Researcher: The target is a DUF4864 domain-containing protein from Rhodospirillales.

Target sequence: MVGVIQKQLDAFQGDRAAEAFGYASPGIQQMFGTPDNFLAMVRQGYAPVYRPRSVDFRELVTREGRIVQKVLFVGPDGVPVIAEYFMQRQPDGSWRIDGCRLDRSGDESA

Starting nanobody, numbered sequentially along its chain: QVQLQESGGGLVQAGGSLRLSCAASGSSFEDFAMGWYRQAPGKQREFVAISPGSPLFAAGSVKGRFTISRDNAKNTVYLQMNSLEPEDTAVYYCNVYEESVLYWGQGTQVTVSA

Here is the predicted structure of the unmutated complex.
Amino acid sequence: MVGVIQKQLDAFQGDRAAEAFGYASPGIQQMFGTPDNFLAMVRQGYAPVYRPRSVDFRELVTREGRIVQKVLFVGPDGVPVIAEYFMQRQPDGSWRIDGCRLDRSGDESA
Amino acid sequence: QVQLQESGGGLVQAGGSLRLSCAASGSSFEDFAMGWYRQAPGKQREFVAISPGSPLFAAGSVKGRFTISRDNAKNTVYLQMNSLEPEDTAVYYCNVYEESVLYWGQGTQVTVSA
């Protein structure tokens, strides 16, 4: 699971949209449509994931029956944020990212 | 379980505007991606726009003529379509990705006359 997340982060560093998109689950791929749109959305809304200053893999937890890998990011602005990666196991036993939530603690939702 | 109801479609002259709405029922969808696809006759379903949800930032769309927005209090997503062209004629479908399940609405017809 960490390996899949790290590979996607590396793909973002090189702006390799198709590669990064390939680590997303089929459902996420369908929601975002194309690799270029996916990368554009990450650039716009997920700066800590797109260009992290640091990446610290934290605990793996189960939440409502879903497997979640927590990752502490420090983004370009120097502000730490916890990301929750919802992981989906594929039929072939491989893992893909079925969602990523940043802990925004309620103040930016408006 | 999840029910999606699109509205706002219809017949419009080229250059005109329409605003589509999609209301979701069931549970709060603030954290879930919602979006729009379209399908013209004889073509494959085509991505139009996405609102990724909180804390995700909005909006991939077909060119700058279409704008997606969301009202989380109403579990509703909107598609503002401006400068419509005949090639925008299609059935427009709302979707939501809720806990690994992709749900679709029934669609609303948009017809753009030349």

Modeller: All structures and binding outcomes here are computed predictions, not measurements.

Researcher: The first mutant of the binder has serine in place of Glu30, methionine in place of Asn95 and tyrosine in place of Glu99. What happens?

Modeller: Glu30 in CDR1 grazes target Ser109. In CDR3, Asn95 rests against target Met31, and Glu99 lies near the similarly charged target Glu64. The mutant ranks about level, so the starting design remains the template for further changes. The pose shifts, and Tyr99 hydrogen-bonds to target Glu64 and leans on Arg66, without an evident net benefit.

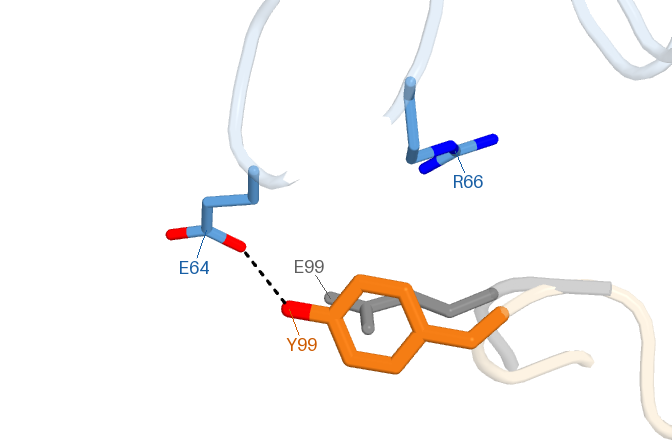
Tyrosine in place of Glu99 beside target Glu64 and Arg66, with the old side chain gray, the new one orange and target residues blue. Only one of the repeated predictions is pictured each time, with dashes for its possible hydrogen bonds; only those that persist from model to model count as bonds in the text.

Researcher: What about glycine in place of binder Tyr97?

Modeller: This CDR3 tyrosine lies against target Gly27, Ile28, Met31 and Asp98, and hydrogen-bonds to that aspartate. The change is expected to reduce affinity sharply, and no reliable pose emerges. Glycine has no side chain, so it probably removes an anchor spanning a helix and a strand of the target.

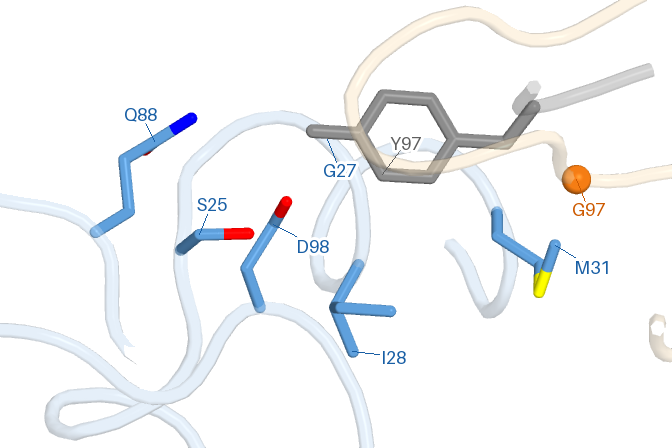
Glycine in place of Tyr97, with target Gly27, Ile28, Met31 and Asp98.

Researcher: And asparagine in place of Ile50, with tryptophan in place of the binder's Leu102?

Modeller: Ile50 in CDR2 covers target Met31 and Phe32, while Leu102 in CDR3 meets target Gln30 and Met31. The pair is predicted to bind far worse and cannot be placed with confidence. Asparagine may be too polar for this patch, or tryptophan too bulky.

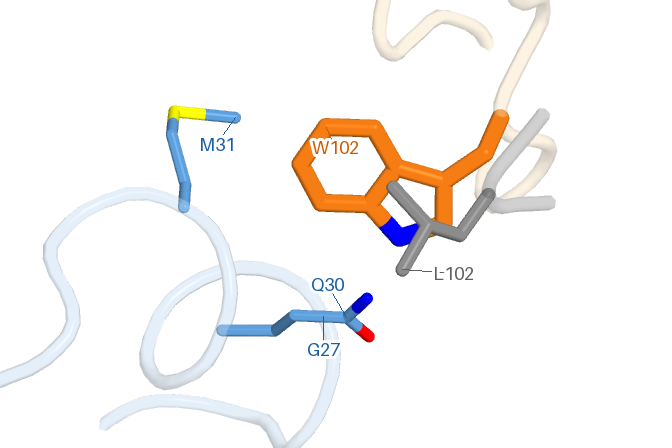
Tryptophan in place of binder Leu102, near target Gly27, Gln30 and Met31.

Researcher: How does the binder fare with valine in place of Ala33 and glutamine in place of Tyr97?

Modeller: Ala33 in CDR1 only brushes target Met31, which Tyr97 covers as it reaches toward target Asp98. This mutant ranks far lower, with no dependable structure. Glutamine can hydrogen-bond but lacks a broad ring, a plausible cause, though valine may contribute.

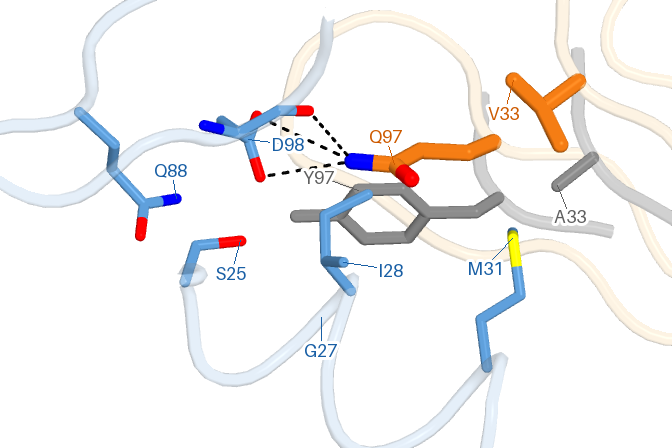
Glutamine in place of Tyr97 and valine in place of Ala33, with target Ile28, Met31 and Asp98.

Researcher: Suppose it has isoleucine in place of Leu56 and glutamate in place of Tyr97?

Modeller: Leu56 in CDR2 touches target Tyr46, and Tyr97 bonds to target Asp98. Together the changes are predicted to impair binding severely, leaving the pose uncertain. Glutamate would give up the ring and could repel that aspartate; isoleucine's share is unknown.

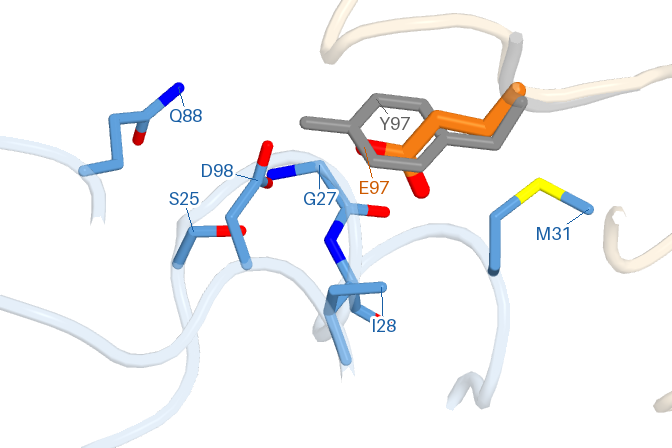
Glutamate in place of Tyr97, overlaid on the template's pose, with target Ile28, Met31 and Asp98.

Researcher: What comes of aspartate in place of Pro52 and arginine in place of the binder's Glu98?

Modeller: Pro52 in CDR2 sits against target Phe32 and Met41, while Glu98 in CDR3 has no lasting contact. The mutant is predicted to bind better and becomes the template. Asp52 still touches target Phe32 and hydrogen-bonds to Tyr46 through both backbone and side chain. Those bonds may explain the gain, although Arg98, also without a stable contact, could help indirectly.

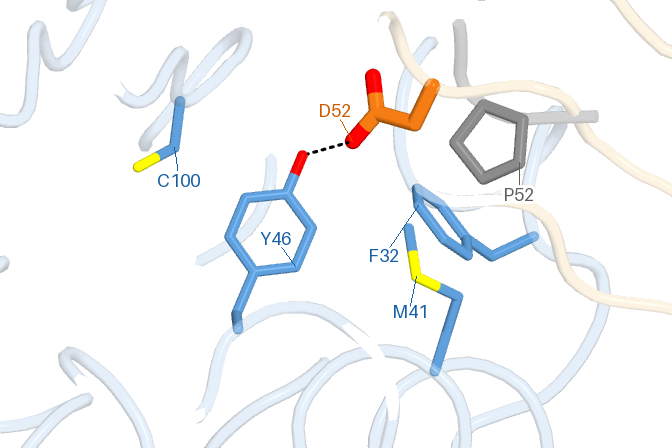
Aspartate in place of Pro52, among target Phe32, Met41 and Tyr46.

Researcher: On that template, what does lysine in place of Ile50 do?

Modeller: Ile50 still lies over target Met31 and Phe32. Lysine comes out far behind in the prediction. It hydrogen-bonds to target Tyr46 instead, the binder shifts, and framework Tyr37 loses its bonds to the target backbone at Gln30 and Gly33. A charge probably suits this hydrophobic spot poorly.

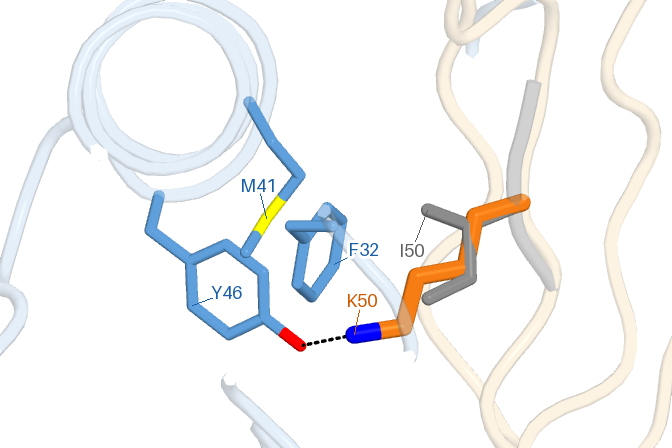
Lysine in place of Ile50, with the template overlaid on the new pose beside target Phe32, Met41 and Tyr46.

Researcher: What if the binder has leucine in place of Ala33, lysine in place of Tyr97 and asparagine in place of Ser100?

Modeller: Ala33 skims target Met31, Tyr97 stretches from that helix to target Asp98, and Ser100 in CDR3 hydrogen-bonds to target Gln88 and Asp98. The mutant ranks lower. In an altered pose, Leu33 meets target Met31, and Asn100 bonds to target Gly27, Gln30 and Gln88. Lys97 forms a salt bridge with target Asp98, but leaves Met31 and approaches the positive Arg66, which may outweigh that attraction.

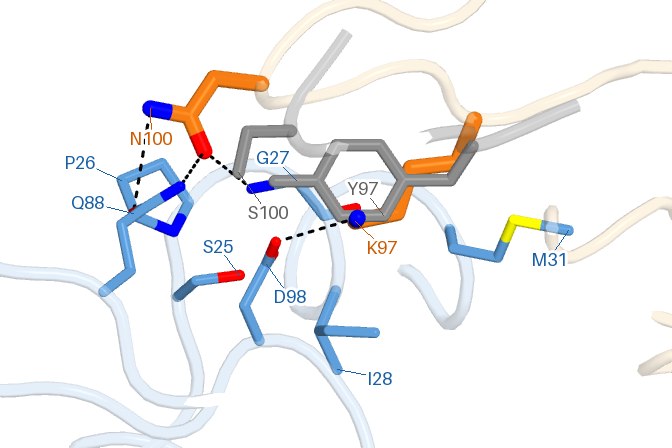
Lysine in place of Tyr97 and asparagine in place of Ser100, with target Gly27, Met31, Gln88 and Asp98.

Researcher: And phenylalanine in place of Leu56, with valine in place of Tyr97?

Modeller: Binder Leu56 now bonds through its backbone to target Gln44, while Tyr97 contacts target Gly27, Ile28, Met31 and Asp98. These changes are expected to reduce affinity greatly, and no trustworthy pose results. Valine is hydrophobic but probably too short to substitute for the ring, and Phe56 may also cost something.

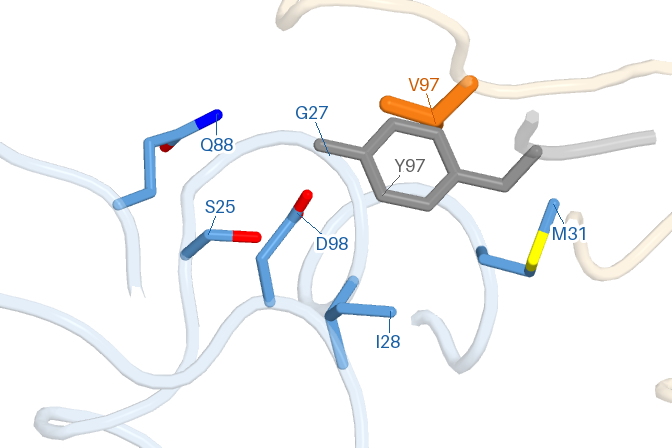
Valine in place of Tyr97, facing target Gly27, Ile28, Met31 and Asp98.

Researcher: How about glutamate in place of Asp31 and phenylalanine in place of Tyr97?

Modeller: Asp31 in CDR1 forms a salt bridge with target Arg101, and binder Tyr97 hydrogen-bonds to target Asp98. The mutant is predicted to bind far worse, with its placement unresolved. Phenylalanine keeps the ring, which suggests that the hydroxyl matters, but the longer acid at position 31 could also be responsible.

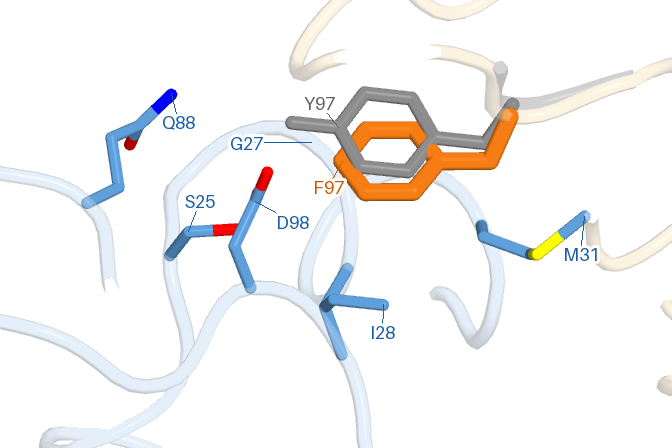
Phenylalanine in place of Tyr97, beside target Gly27, Ile28, Met31 and Asp98.

Researcher: What follows from phenylalanine in place of Leu56 and glycine in place of Ser100?

Modeller: Binder Leu56 has its backbone bond to target Gln44, and Ser100 bonds to target Gln88 and Asp98. This pair ranks far lower. Both new residues scarcely reach those partners, and binder Asp52 loses its backbone bond to target Tyr46. Losing serine's hydroxyl may loosen CDR3, or phenylalanine may disturb CDR2.

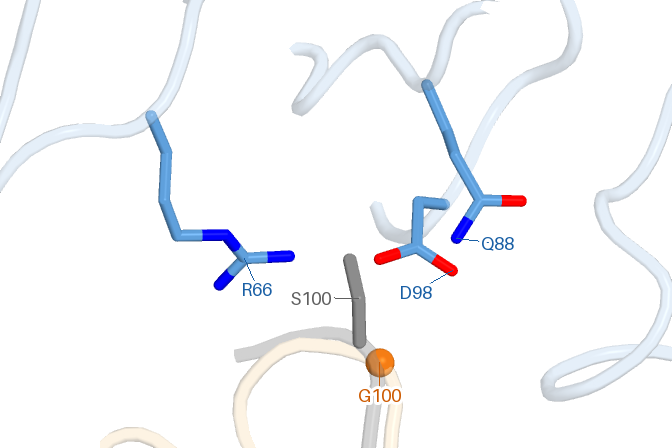
Glycine in place of Ser100, with target Arg66, Gln88 and Asp98.

Researcher: Take leucine in place of the binder's Phe32, asparagine in place of Gly35 and proline in place of Asp52. What then?

Modeller: In CDR1, Phe32 grazes target Arg66 and Gly35 grazes target Met31. Asp52 touches the target's Phe32 and bonds to its Tyr46. The combination is predicted to impair binding heavily. The pose moves, Leu32 finds no steady partner, Asn35 makes only faint contact, and Pro52 loses the bonds to target Tyr46. Since the starting design accommodates proline, the CDR1 changes probably add to the damage.

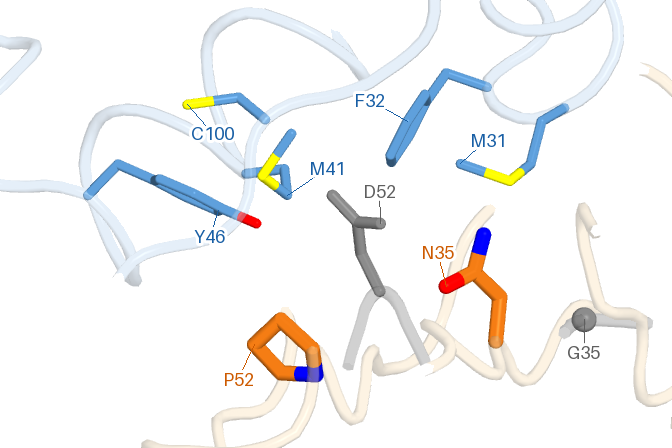
Proline in place of Asp52 and asparagine in place of Gly35, with target Met31, Phe32 and Tyr46.

Researcher: What about tyrosine in place of Phe32, alanine in place of Pro55 and isoleucine in place of Leu102, all on the binder?

Modeller: Phe32 hardly reaches target Arg66, Pro55 in CDR2 rests on target Met41, Gly45 and Tyr46, and Leu102 meets target Gln30 and Met31. The set is expected to enhance affinity and becomes the template. Tyr32 now lies against target Arg66, Ala55 retains target Met41 and Tyr46, and Ile102 keeps leucine's partners. Binder Ser54 gains a bond to the backbone of target Leu102, though Ser100 loses its bond to target Asp98. The loops may fit more closely, but no single change can take the credit.

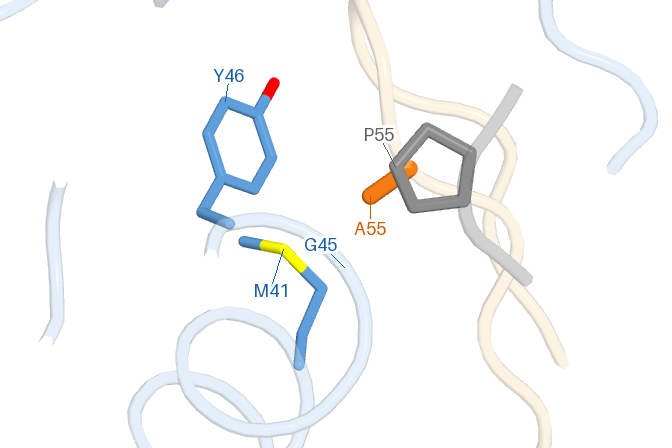
Alanine in place of Pro55, next to target Met41, Gly45 and Tyr46.

Researcher: How does this template respond to glycine in place of Asp31 and alanine in place of Phe57?

Modeller: Asp31 forms salt bridges with target Arg63 and Arg101 and also contacts Arg66 and Phe86. Phe57 in CDR2 covers target Asn37, Ala40 and Met41. Predicted binding is about the same, so the template stays. Gly31 loses the salt bridges, while Ala57 still touches target Asn37 and Met41. New packing of binder Ile50 and Asp52 against that methionine may compensate.

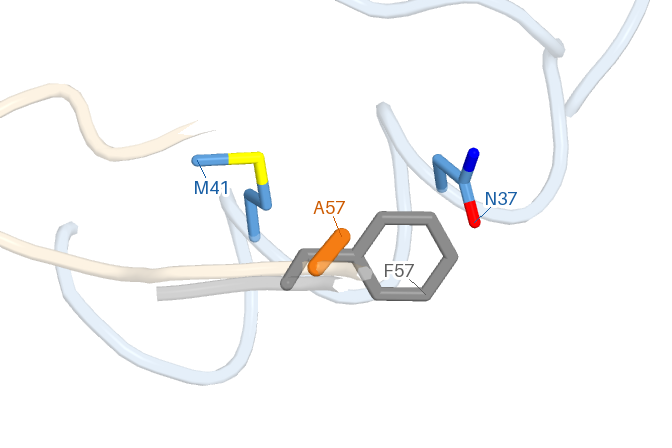
Alanine in place of Phe57, with the template overlaid on the new pose near target Asn37 and Met41.

Researcher: And serine in place of binder Asn95?

Modeller: Asn95 sits against target Met31. Serine comes out behind in the prediction. It keeps that contact, but binder Tyr37 loses its bond to the backbone of target Gln30. The effect may be indirect, as the local contact does not explain it.

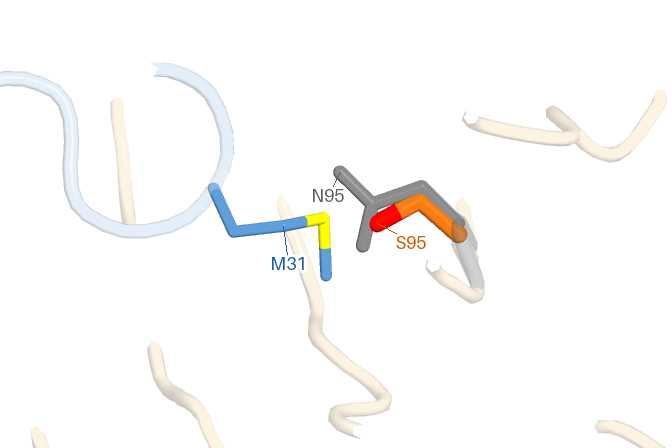
Serine in place of Asn95, beside target Met31.

Researcher: What happens with tyrosine in place of Leu56 and arginine in place of Glu99?

Modeller: Binder Leu56 bonds through its backbone to target Gln44, and Glu99 has no persistent contact in this template. The mutant ranks about the same and is not carried forward. Tyr56 preserves the backbone bond, and Arg99 forms a salt bridge with target Glu64. That pairing may be too exposed to water to add much.

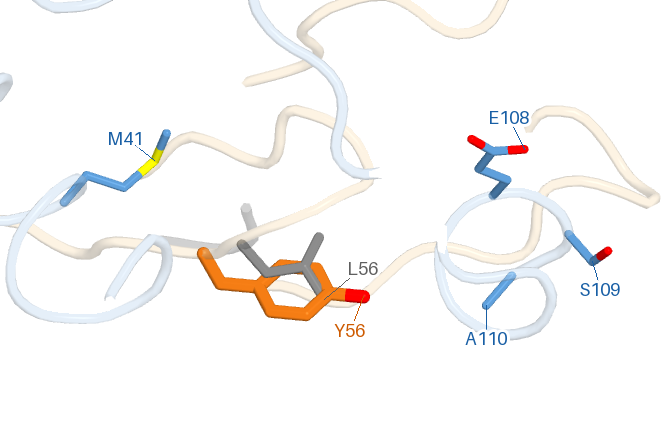
Tyrosine in place of Leu56, with target Met41, Glu108, Ser109 and Ala110.

Researcher: What does tyrosine in place of binder Ile50 do?

Modeller: Ile50 contacts target Met31 and Phe32. This change is predicted to improve binding and is kept. Tyr50 holds both partners and also reaches target Met41, so the larger ring probably fills the hydrophobic patch more fully. Elsewhere, binder Ser100 regains its bond to target Asp98, while Tyr32 loses its packing against target Arg66 and Ser54 its bond to target Leu102.

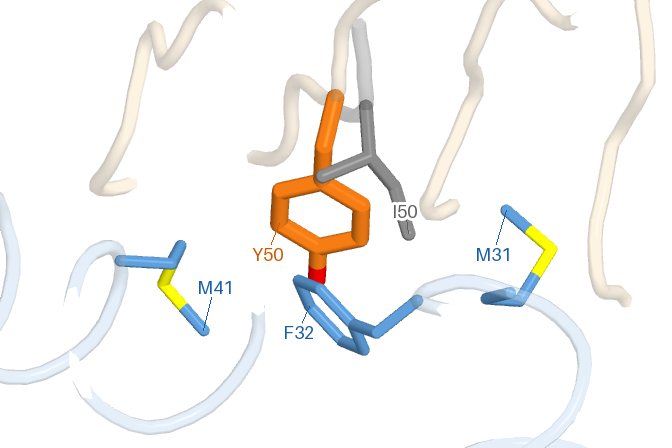
Tyrosine in place of Ile50, with target Met31, Phe32 and Met41.

Researcher: Which design is best overall?

Modeller: That last mutant, which ranks far higher than the start. It carries Tyr32, Tyr50, Asp52, Ala55, Arg98 and Ile102.

Final sequence: QVQLQESGGGLVQAGGSLRLSCAASGSSFEDYAMGWYRQAPGKQREFVAYSDGSALFAAGSVKGRFTISRDNAKNTVYLQMNSLEPEDTAVYYCNVYRESVIYWGQGTQVTVSA

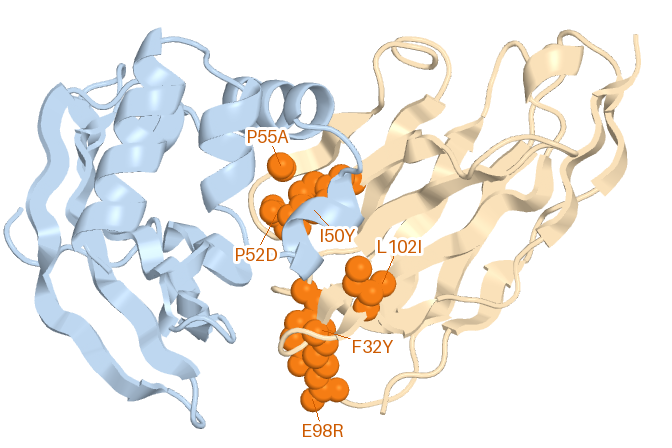
The whole final complex, with the target pale blue, the binder pale orange and side chains that differ from the start as orange spheres.

Researcher: So what does this target want from a binder?

Modeller: The predictions favor covering target Met31, Phe32 and Met41 with aromatic and hydrophobic side chains: tyrosine at binder position 50, supported by framework Phe47 and an aliphatic residue at 102. They also favor tyrosine at 97, which combines packing with a hydrogen bond to target Asp98. Every mutant replacing it ranks lower, though only glycine is tested alone.

Around that core, they favor hydrogen bonds from binder Tyr37 to the target backbone, from Asp52 to target Tyr46 and from Ser100 to target Gln88 and Asp98, although no mutant isolates these. Asparagine is preferred to serine at binder position 95. Positions 31, 57 and 99 appear more tolerant, and pairing with target Glu64 brings no evident gain. The predictions argue against lysine at 50, and more tentatively against asparagine there, glycine at 100 or phenylalanine at 56.